User: The target is a cation transporter from Desulfuromonadales, and the sequence may be only one domain of it. The binder is a nanobody.
Target sequence: MTETRKRQAITELFRVADYARIAHHIRGRIRIKFPLAAKKGLADIALESLAGQLPGVQHYRINGKNGSLVIDYDPAVIPCQMWERIINSAPEGRPALAEELLSIWTHSLEGEQA
Starting nanobody sequence: QVQLQESGGGLVQAGGSLRLSCAASGRNVDKYGMGWFRQAPGKEREFVATVDAFFGTPVYADFVKGRFTLSRDNAKNMVYLQMNSLKPEDTAVYYCGAAGLSGSLRDPETYTYWGQGTQVTVSS

Folding the sequences together gives this model.
């Protein structure tokens, strides 16, 4: 995945985060809820493909009826606090957060953890 | 890993109707956003209608103007495009796609799996 495509995905991730709320989060597993407004506001995004491409994501489940997304992830790849920082980010902090996520993503793709 | 096959194309008179079908097979096909695109000779592939996998919300190109209806049956792994009030301008090869990359469902670059296409010809 090229850096350009990673940056595009991160931009989409912040758009998704504007709708997202954390319903439950433990180390390695996060449940995200979307309000009804996300149904229209995110209709043009391949949200499932985005979730599956993020670094450290191992498995995800969707329930469109409830607006619920459950993600299982490797906390050694993406720190637990990163999910909360992304979802709760203000626009002013997003450029720095984007570079931090890009660094994590680039490291996870360039090197396999032994 | 996802295979797509379109059917239901053919020759129809202007004002007529056709129903296109897209049969999807493979692992986790219900997790993909799906789209119908069309390509006329000498033109680029253009967005017709899409449906996301998460909410199941259909989105249509402006030229559709209520004439086409997209539906998705995850139990059968089928996506349908009901095309009514067909015009000669609708003549094209219609492709079914599955979104394997992040991005806009309107953008053909988001789609990594495509069917072979089905010809729709609308005579005046």
Where on the target does the nanobody sit, and with what?

Model: It covers a mixed surface. The target's F34, L47, I62 and L69 offer greasy contact, with Y60 close by. Around them lie charged and polar residues such as R5, E12, K39, D44, E48 and Q53. In the nanobody, CDR2 brings F54 and F55 to the greasy part, while CDR3 runs past R5, E12, D44 to A46, and S49 to Q53, largely through backbone hydrogen bonds. Residue numbers count straight along each chain, so they are not a standard antibody scheme. Structures and binding effects alike are computed here, not measured, and whether any of these designs really binds is unknown.

User: The starting design is the first parent, then. Take A53M, in CDR2. What does A53 do, and what follows from a longer side chain?

Model: A53 is a small residue resting against the target's E48. The replacement is expected to hurt badly, so the parent keeps A53. The model finds no reliable placement for M53, so its new contacts can't be read. Methionine's extra length is probably hard to fit here.

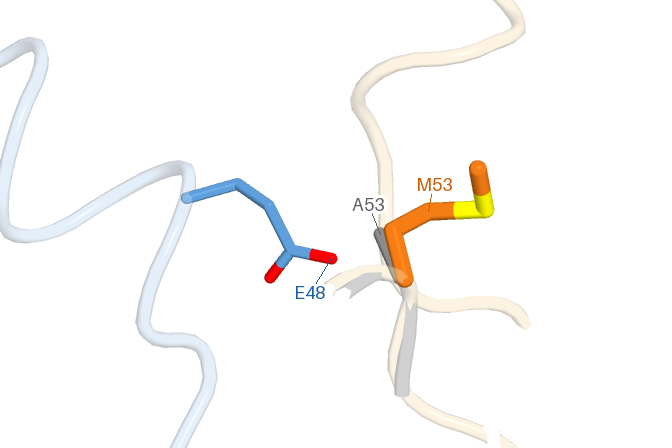
Close-up of A53M, with the old side chain gray, the new one orange and the target's E48 blue. Dashes in these pictures mark polar contacts in a single prediction; some don't hold up in repeat predictions, and the text doesn't count them.

User: Now CDR3. What about L105Y?

Model: L105 lies against the target's D44, I45 and A46, and its backbone hydrogen-bonds with the backbone of D44. Tyrosine is expected to hurt, and the parent stands. Y105 has no dependable modelled position, so it is unclear which of those contacts survive. One possible reading is that the spot suits leucine's particular shape.

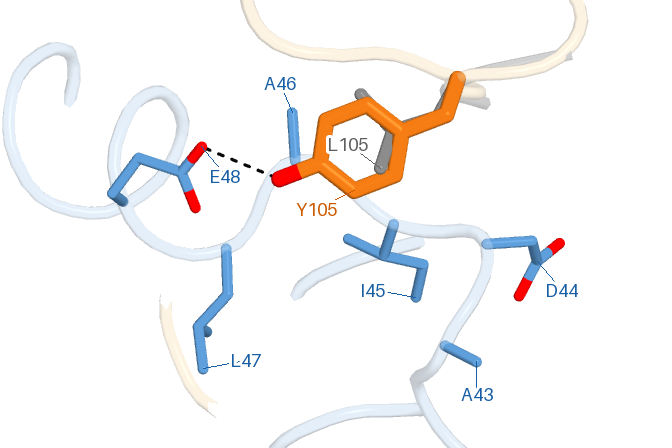
Close-up of L105Y beside the target's A43, D44, I45, A46, L47 and E48.

User: L105I tests that reading, since isoleucine is as greasy as leucine and the same size. How does it compare with the parent?

Model: The residue being replaced is the same L105, with its contacts to D44, I45 and A46. Even this close relative is expected to hurt badly, and L105 stays. Again the new side chain can't be placed with confidence. Size and greasiness are matched, so neither explains the loss; shape remains the likelier suspect.

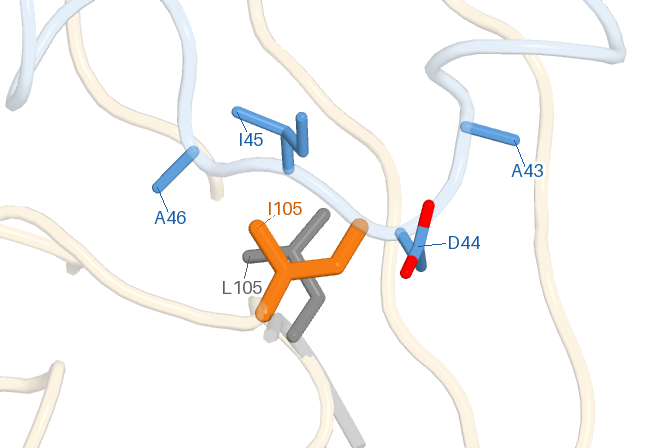
Close-up of L105I beside the target's D44, I45 and A46, with A43 nearby.

User: Back in CDR2, F55L swaps an aromatic ring for a smaller greasy side chain. What does F55 touch?

Model: F55 lies over the target's F34, A38 and K39. The candidate is expected to hurt a great deal, so F55 remains in the parent. No trustworthy pose emerges for L55. Leucine is greasy too, but it lacks the ring and probably covers less of this surface.

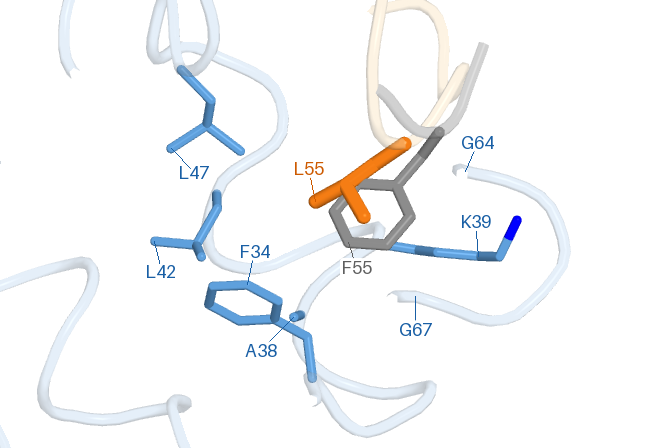
Close-up of F55L beside the target's F34, A38, K39, L42, L47, G64 and G67.

User: And G103T, in CDR3? Glycine has no side chain, so what is there to lose?

Model: Its backbone. G103 hydrogen-bonds through it to the target's E12 and to the backbone of A46. Threonine is expected to hurt, and the parent is unchanged. T103 isn't placed reliably, so the fate of those two bonds is unknown. The likely trouble is added bulk where the backbone sits close to the target.

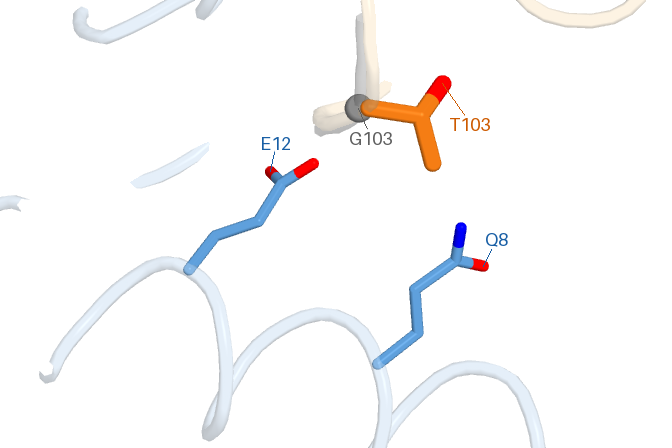
Close-up of G103T beside the target's Q8 and E12.

User: F54W puts a larger aromatic in CDR2. What is F54 doing in the parent?

Model: F54 reaches the greasy part of the site, touching the target's F34, L47, I62, G67, S68 and L69, and its backbone hydrogen-bonds to E48. The replacement is expected to help greatly, so W54 is carried forward into a new parent. W54 keeps F34, L47, I62 and L69, gives up G67 and S68, and adds E48, A51 and Y60, including a hydrogen bond to Y60. The backbone bond to E48 goes. Nearby, F55 also gains L47 and G64, and T57 gains K39, while G100 loses its backbone bond to Q53. Tryptophan probably gains from being larger while also able to hydrogen-bond.

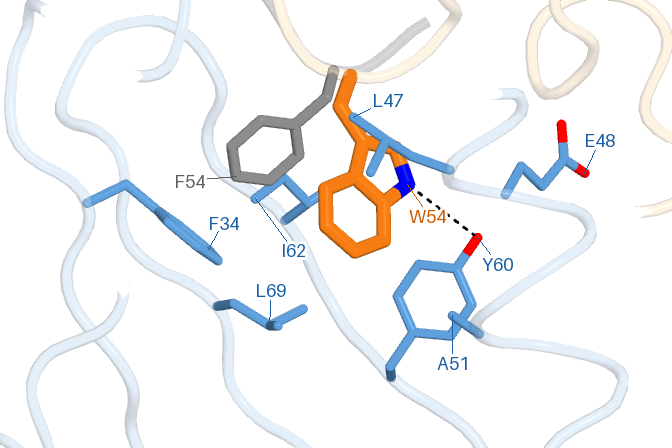
Close-up of F54W beside the target's F34, L47, E48, A51, Y60, I62 and L69.

User: With W54 in the parent, consider G100T in CDR3. Does G100 still do much?

Model: Little: it only grazes the target's S49 and Q53. Threonine is expected to make no real difference, and the parent keeps G100. T100 does pick up a backbone hydrogen bond to S49, but that bond brings no predicted gain. The contacts don't say why.

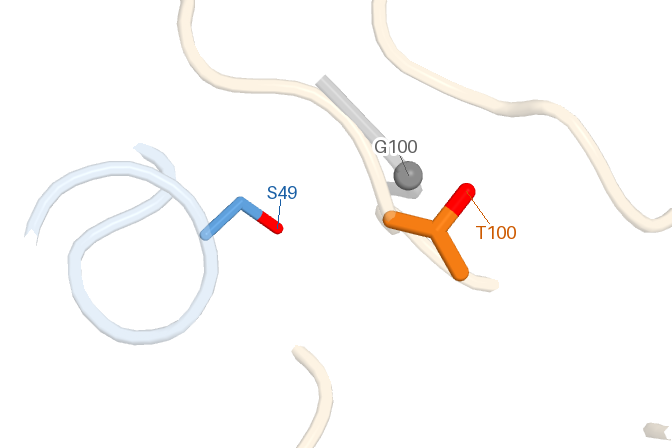
Close-up of G100T beside the target's S49.

User: L105K would put a positive charge near the target's D44. Is that a good trade for leucine?

Model: L105 still rests on D44, I45 and A46 and pairs its backbone with D44. Lysine is expected to hurt, so L105 stays. Yet K105 keeps all of those contacts and adds side-chain hydrogen bonds to the backbone of A43 and I45. Elsewhere A53 and G100 gain backbone bonds to E48 and Q53, but F55 loses A38, and the nanobody's D52 ends up near E48, negative beside negative. That last pairing may cost something, though the contacts as a whole don't explain the result.

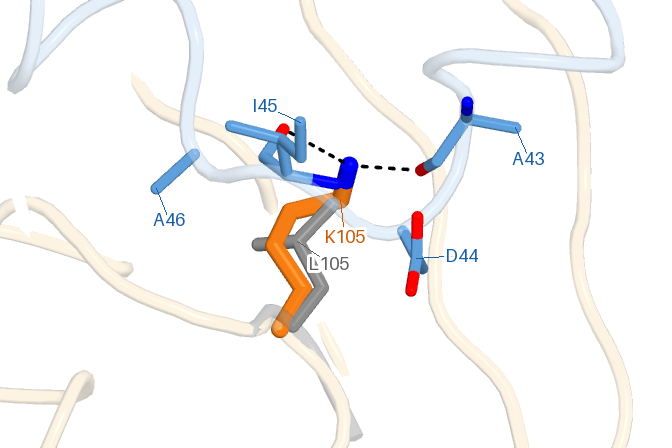
Close-up of L105K beside the target's A43, D44, I45 and A46.

User: How much rests on position 54? W54G would remove the side chain altogether.

Model: In the parent, W54 touches F34, L47, E48, A51, Y60, I62 and L69 of the target and hydrogen-bonds to Y60. Glycine is expected to hurt severely, and W54 is retained. The candidate has no dependable pose. With no side chain, G54 can't supply the broad greasy contact that tryptophan gives, which is the probable reason.

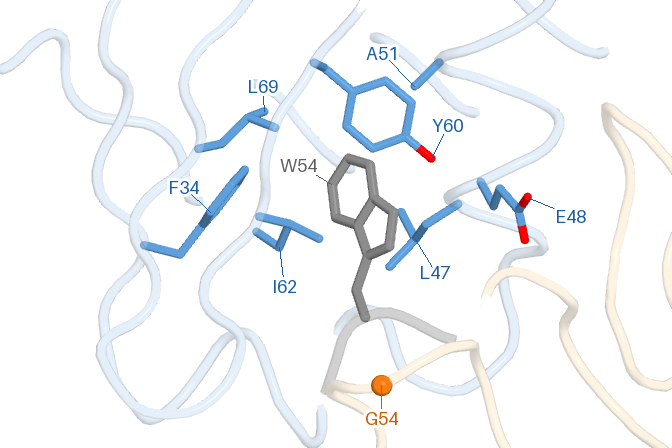
Close-up of W54G, laid onto the parent's pose, beside the target's F34, L47, E48, A51, Y60, I62 and L69.

User: L101V makes a small trim in CDR3. What does L101 touch?

Model: Its side chain lies against the target's R5. The slightly smaller valine is expected to help, so V101 joins W54 in the parent. V101 no longer rests on R5; instead its backbone hydrogen-bonds to S49. That new bond may contribute, and the greasy contact with charged R5 was perhaps worth little.

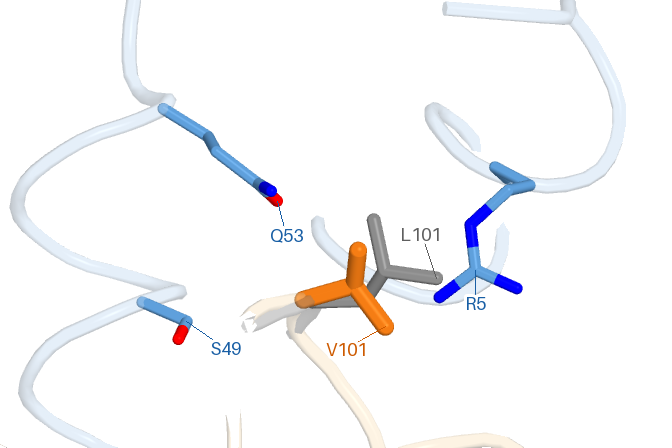
Close-up of L101V beside the target's R5, S49 and Q53.

User: F55 has gained neighbours since F55L was considered. What does F55G do?

Model: F55 now touches the target's F34, A38, K39, L47 and G64. Its removal is expected to hurt badly, and the parent stays as it is. G55 can't be placed with confidence. As with leucine, the likely cost is lost coverage, since glycine offers no side chain at all.

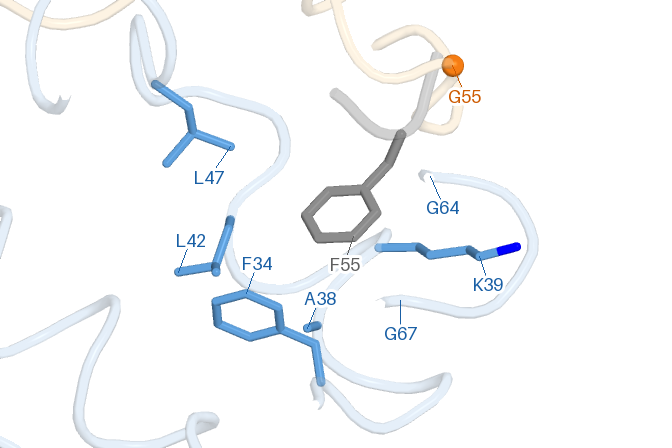
Close-up of F55G, laid onto the parent's pose, beside the target's F34, A38, K39, L42, L47, G64 and G67.

User: S104K, also in CDR3, adds a long charged side chain. What is near S104?

Model: The target's E12 and D44 are near, but S104 makes only slight contact with them. The candidate is expected to hurt, so serine stays. K104 does reach D44, but it also comes close to the target's R15, and two positive charges repel. S102 loses its contact with S49 as well. The repulsion is a plausible cause.

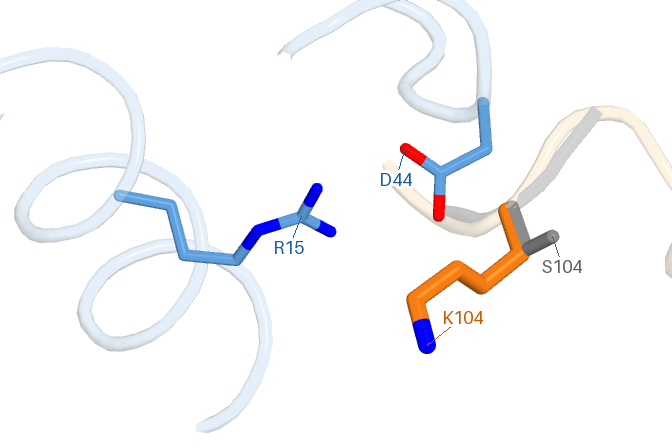
Close-up of S104K beside the target's R15 and D44.

User: W54F goes back to the starting residue, now with V101 present. Does tryptophan still matter?

Model: W54 in this parent touches F34, L47, A51, Y60, I62 and L69 of the target, with its hydrogen bond to Y60. Returning to phenylalanine is expected to hurt badly, and W54 stays. F54 holds F34, L47, I62 and L69 and regains G67 and S68, but loses A51 and Y60. A53 gains E48, while F55 drops L47 and G64 and T57 drops K39. Phenylalanine is smaller and its side chain can't hydrogen-bond, which probably accounts for much of this.

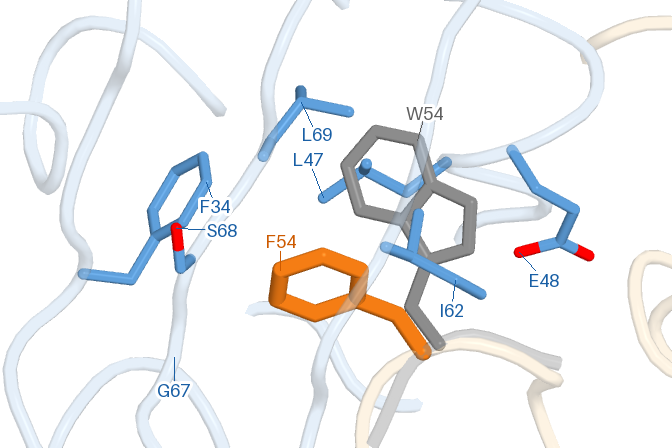
Close-up of W54F beside the target's F34, L47, E48, I62, G67, S68 and L69.

User: What about S102G? S102 looks well connected.

Model: It is. Its side chain touches the target's S49 and L50 and hydrogen-bonds to Q53, while its backbone bonds to R5 and Q53. Glycine is expected to hurt a great deal, so the parent keeps S102. G102 retains only the backbone bond to Q53, and W54 loses A51. Position 102 apparently needs a side chain to meet the target.

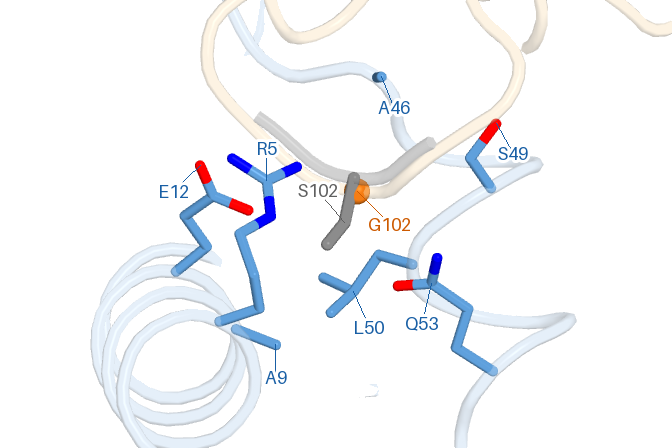
Close-up of S102G beside the target's R5, A9, E12, A46, S49, L50 and Q53.

User: A99L, at the start of the CDR3 contacts, offers more greasy surface. Is there a use for it?

Model: A99 sits only lightly near the target's A46 and S49. Leucine is expected to hurt severely, and A99 remains. The model gives L99 no reliable position. The larger side chain probably doesn't fit where alanine does.

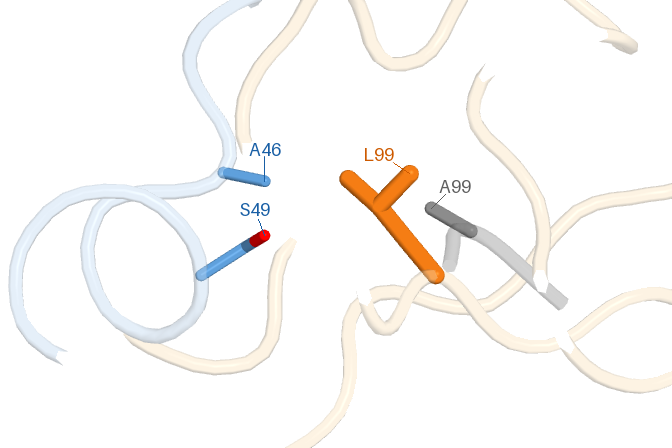
Close-up of A99L beside the target's A46 and S49.

User: V59Y, in CDR2, would reach further out. What does V59 hold?

Model: Only the target's A43. The replacement is expected to hurt, so V59 stays in the parent. Y59 touches both A43 and D44, and the nanobody's R106 gains a salt bridge with D44, while S102 loses its backbone bond to R5. On balance these contacts look no poorer, so they don't explain the result.

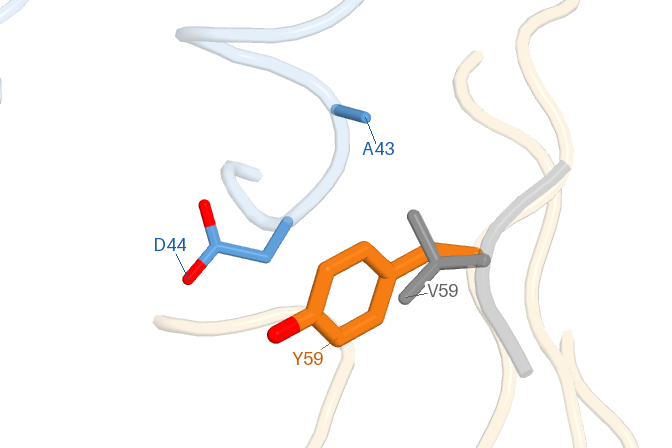
Close-up of V59Y beside the target's A43 and D44.

User: G100T changed nothing much. How about G100A, a smaller step?

Model: G100 still only brushes S49 and Q53 on the target. Alanine is expected to hurt, and glycine stays. A100 makes the same slight contacts, but W54 loses its hydrogen bond to Y60, which may be part of the cost. Size alone can't be the reason, because the larger threonine was predicted neutral, albeit before V101 was in the parent.

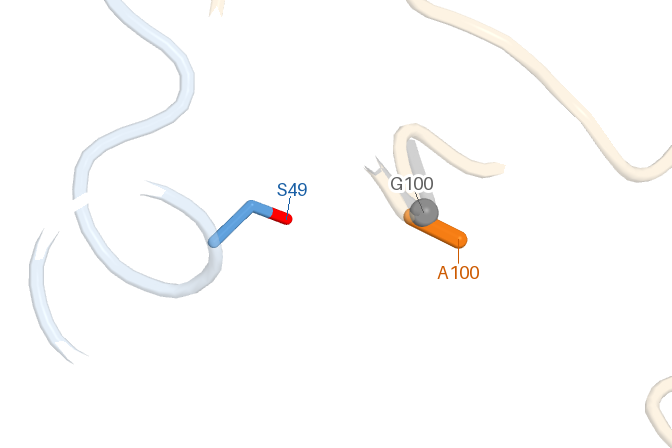
Close-up of G100A beside the target's S49.

User: W54I keeps position 54 greasy but not aromatic. Is greasiness enough?

Model: W54 has the same contacts as before, from F34 and L47 to A51, Y60, I62 and L69, plus the bond to Y60. Isoleucine is expected to hurt badly, so tryptophan is kept. I54 touches only L47 and I62. A53 gains E48, but F55 loses L47 and G64, and S102 loses S49. A smaller side chain without a ring probably covers too little here.

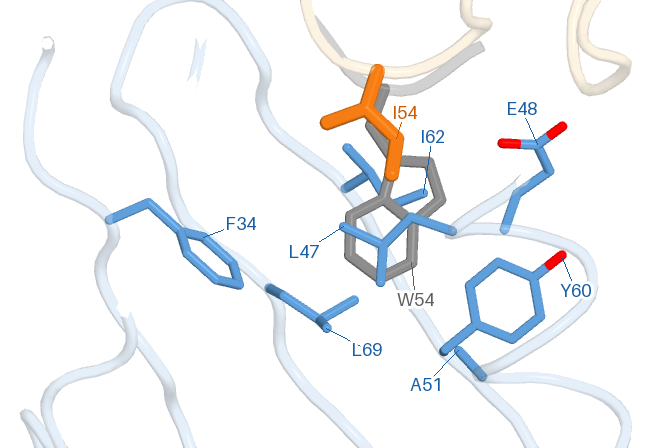
Close-up of W54I beside the target's F34, L47, E48, A51, Y60, I62 and L69.

User: S102P gives up serine's hydrogen-bonding side chain for a rigid, greasy one. How does that compare?

Model: S102 bonds to R5 and Q53 through its backbone and to Q53 through its side chain, and touches S49 and L50. Proline is expected to help greatly, so P102 enters the parent beside W54 and V101. The S102 hydrogen bonds go, but P102 touches the target's M1, A9, S49, L50 and Q53. A53 also gains E48, and G100 regains a backbone bond to Q53. Greasy contact with M1, A9 and L50 probably outweighs the lost bonds.

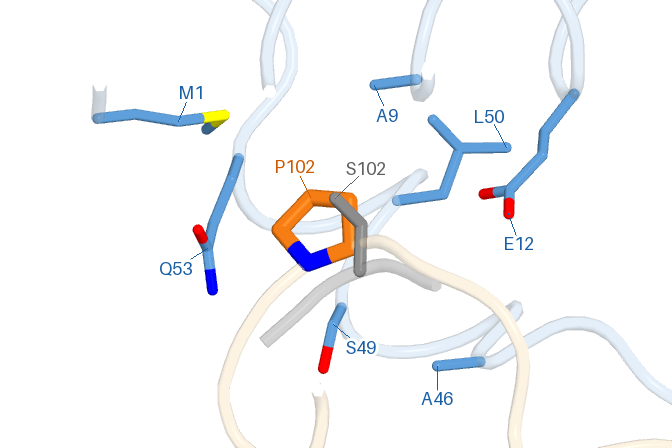
Close-up of S102P beside the target's M1, A9, E12, A46, S49, L50 and Q53.

User: Which design is best overall?

Model: This latest parent, which combines F54W, L101V and S102P and is expected to bind far better than the starting design.
Best nanobody sequence: QVQLQESGGGLVQAGGSLRLSCAASGRNVDKYGMGWFRQAPGKEREFVATVDAWFGTPVYADFVKGRFTLSRDNAKNMVYLQMNSLKPEDTAVYYCGAAGVPGSLRDPETYTYWGQGTQVTVSS

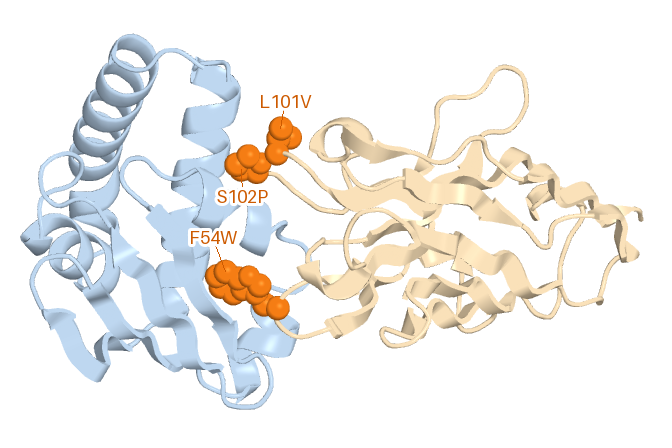
The whole complex, with the target pale blue, the nanobody pale orange and the side chains that differ from the start as orange spheres.

User: So what does this target want from a binder?

Model: The predictions favor a broad aromatic at position 54, over the target's F34, L47, Y60 and I62. Tryptophan is preferred there to phenylalanine, isoleucine and glycine. Position 55 should stay phenylalanine, against F34, K39 and L47, since leucine and glycine both look costly.

In CDR3, position 102 favors compact, greasy proline against M1, A9 and L50; serine is weaker and glycine worse. Position 105 favors leucine beside D44, I45 and A46, though the contacts don't fully show why tyrosine, isoleucine and lysine all fall short. Valine at 101 looks better than leucine, a more modest gain.

Small residues suit positions 53, 99 and 103, judging from one larger replacement at each. Position 100 is less clear: glycine is a safe choice, threonine looked neutral and alanine worse. Valine at 59 is preferred to tyrosine, for reasons the contacts leave open. Avoid a positive charge at 104, where R15 is near, and don't count contacts alone: K105 and Y59 both gained some and were still expected to hurt.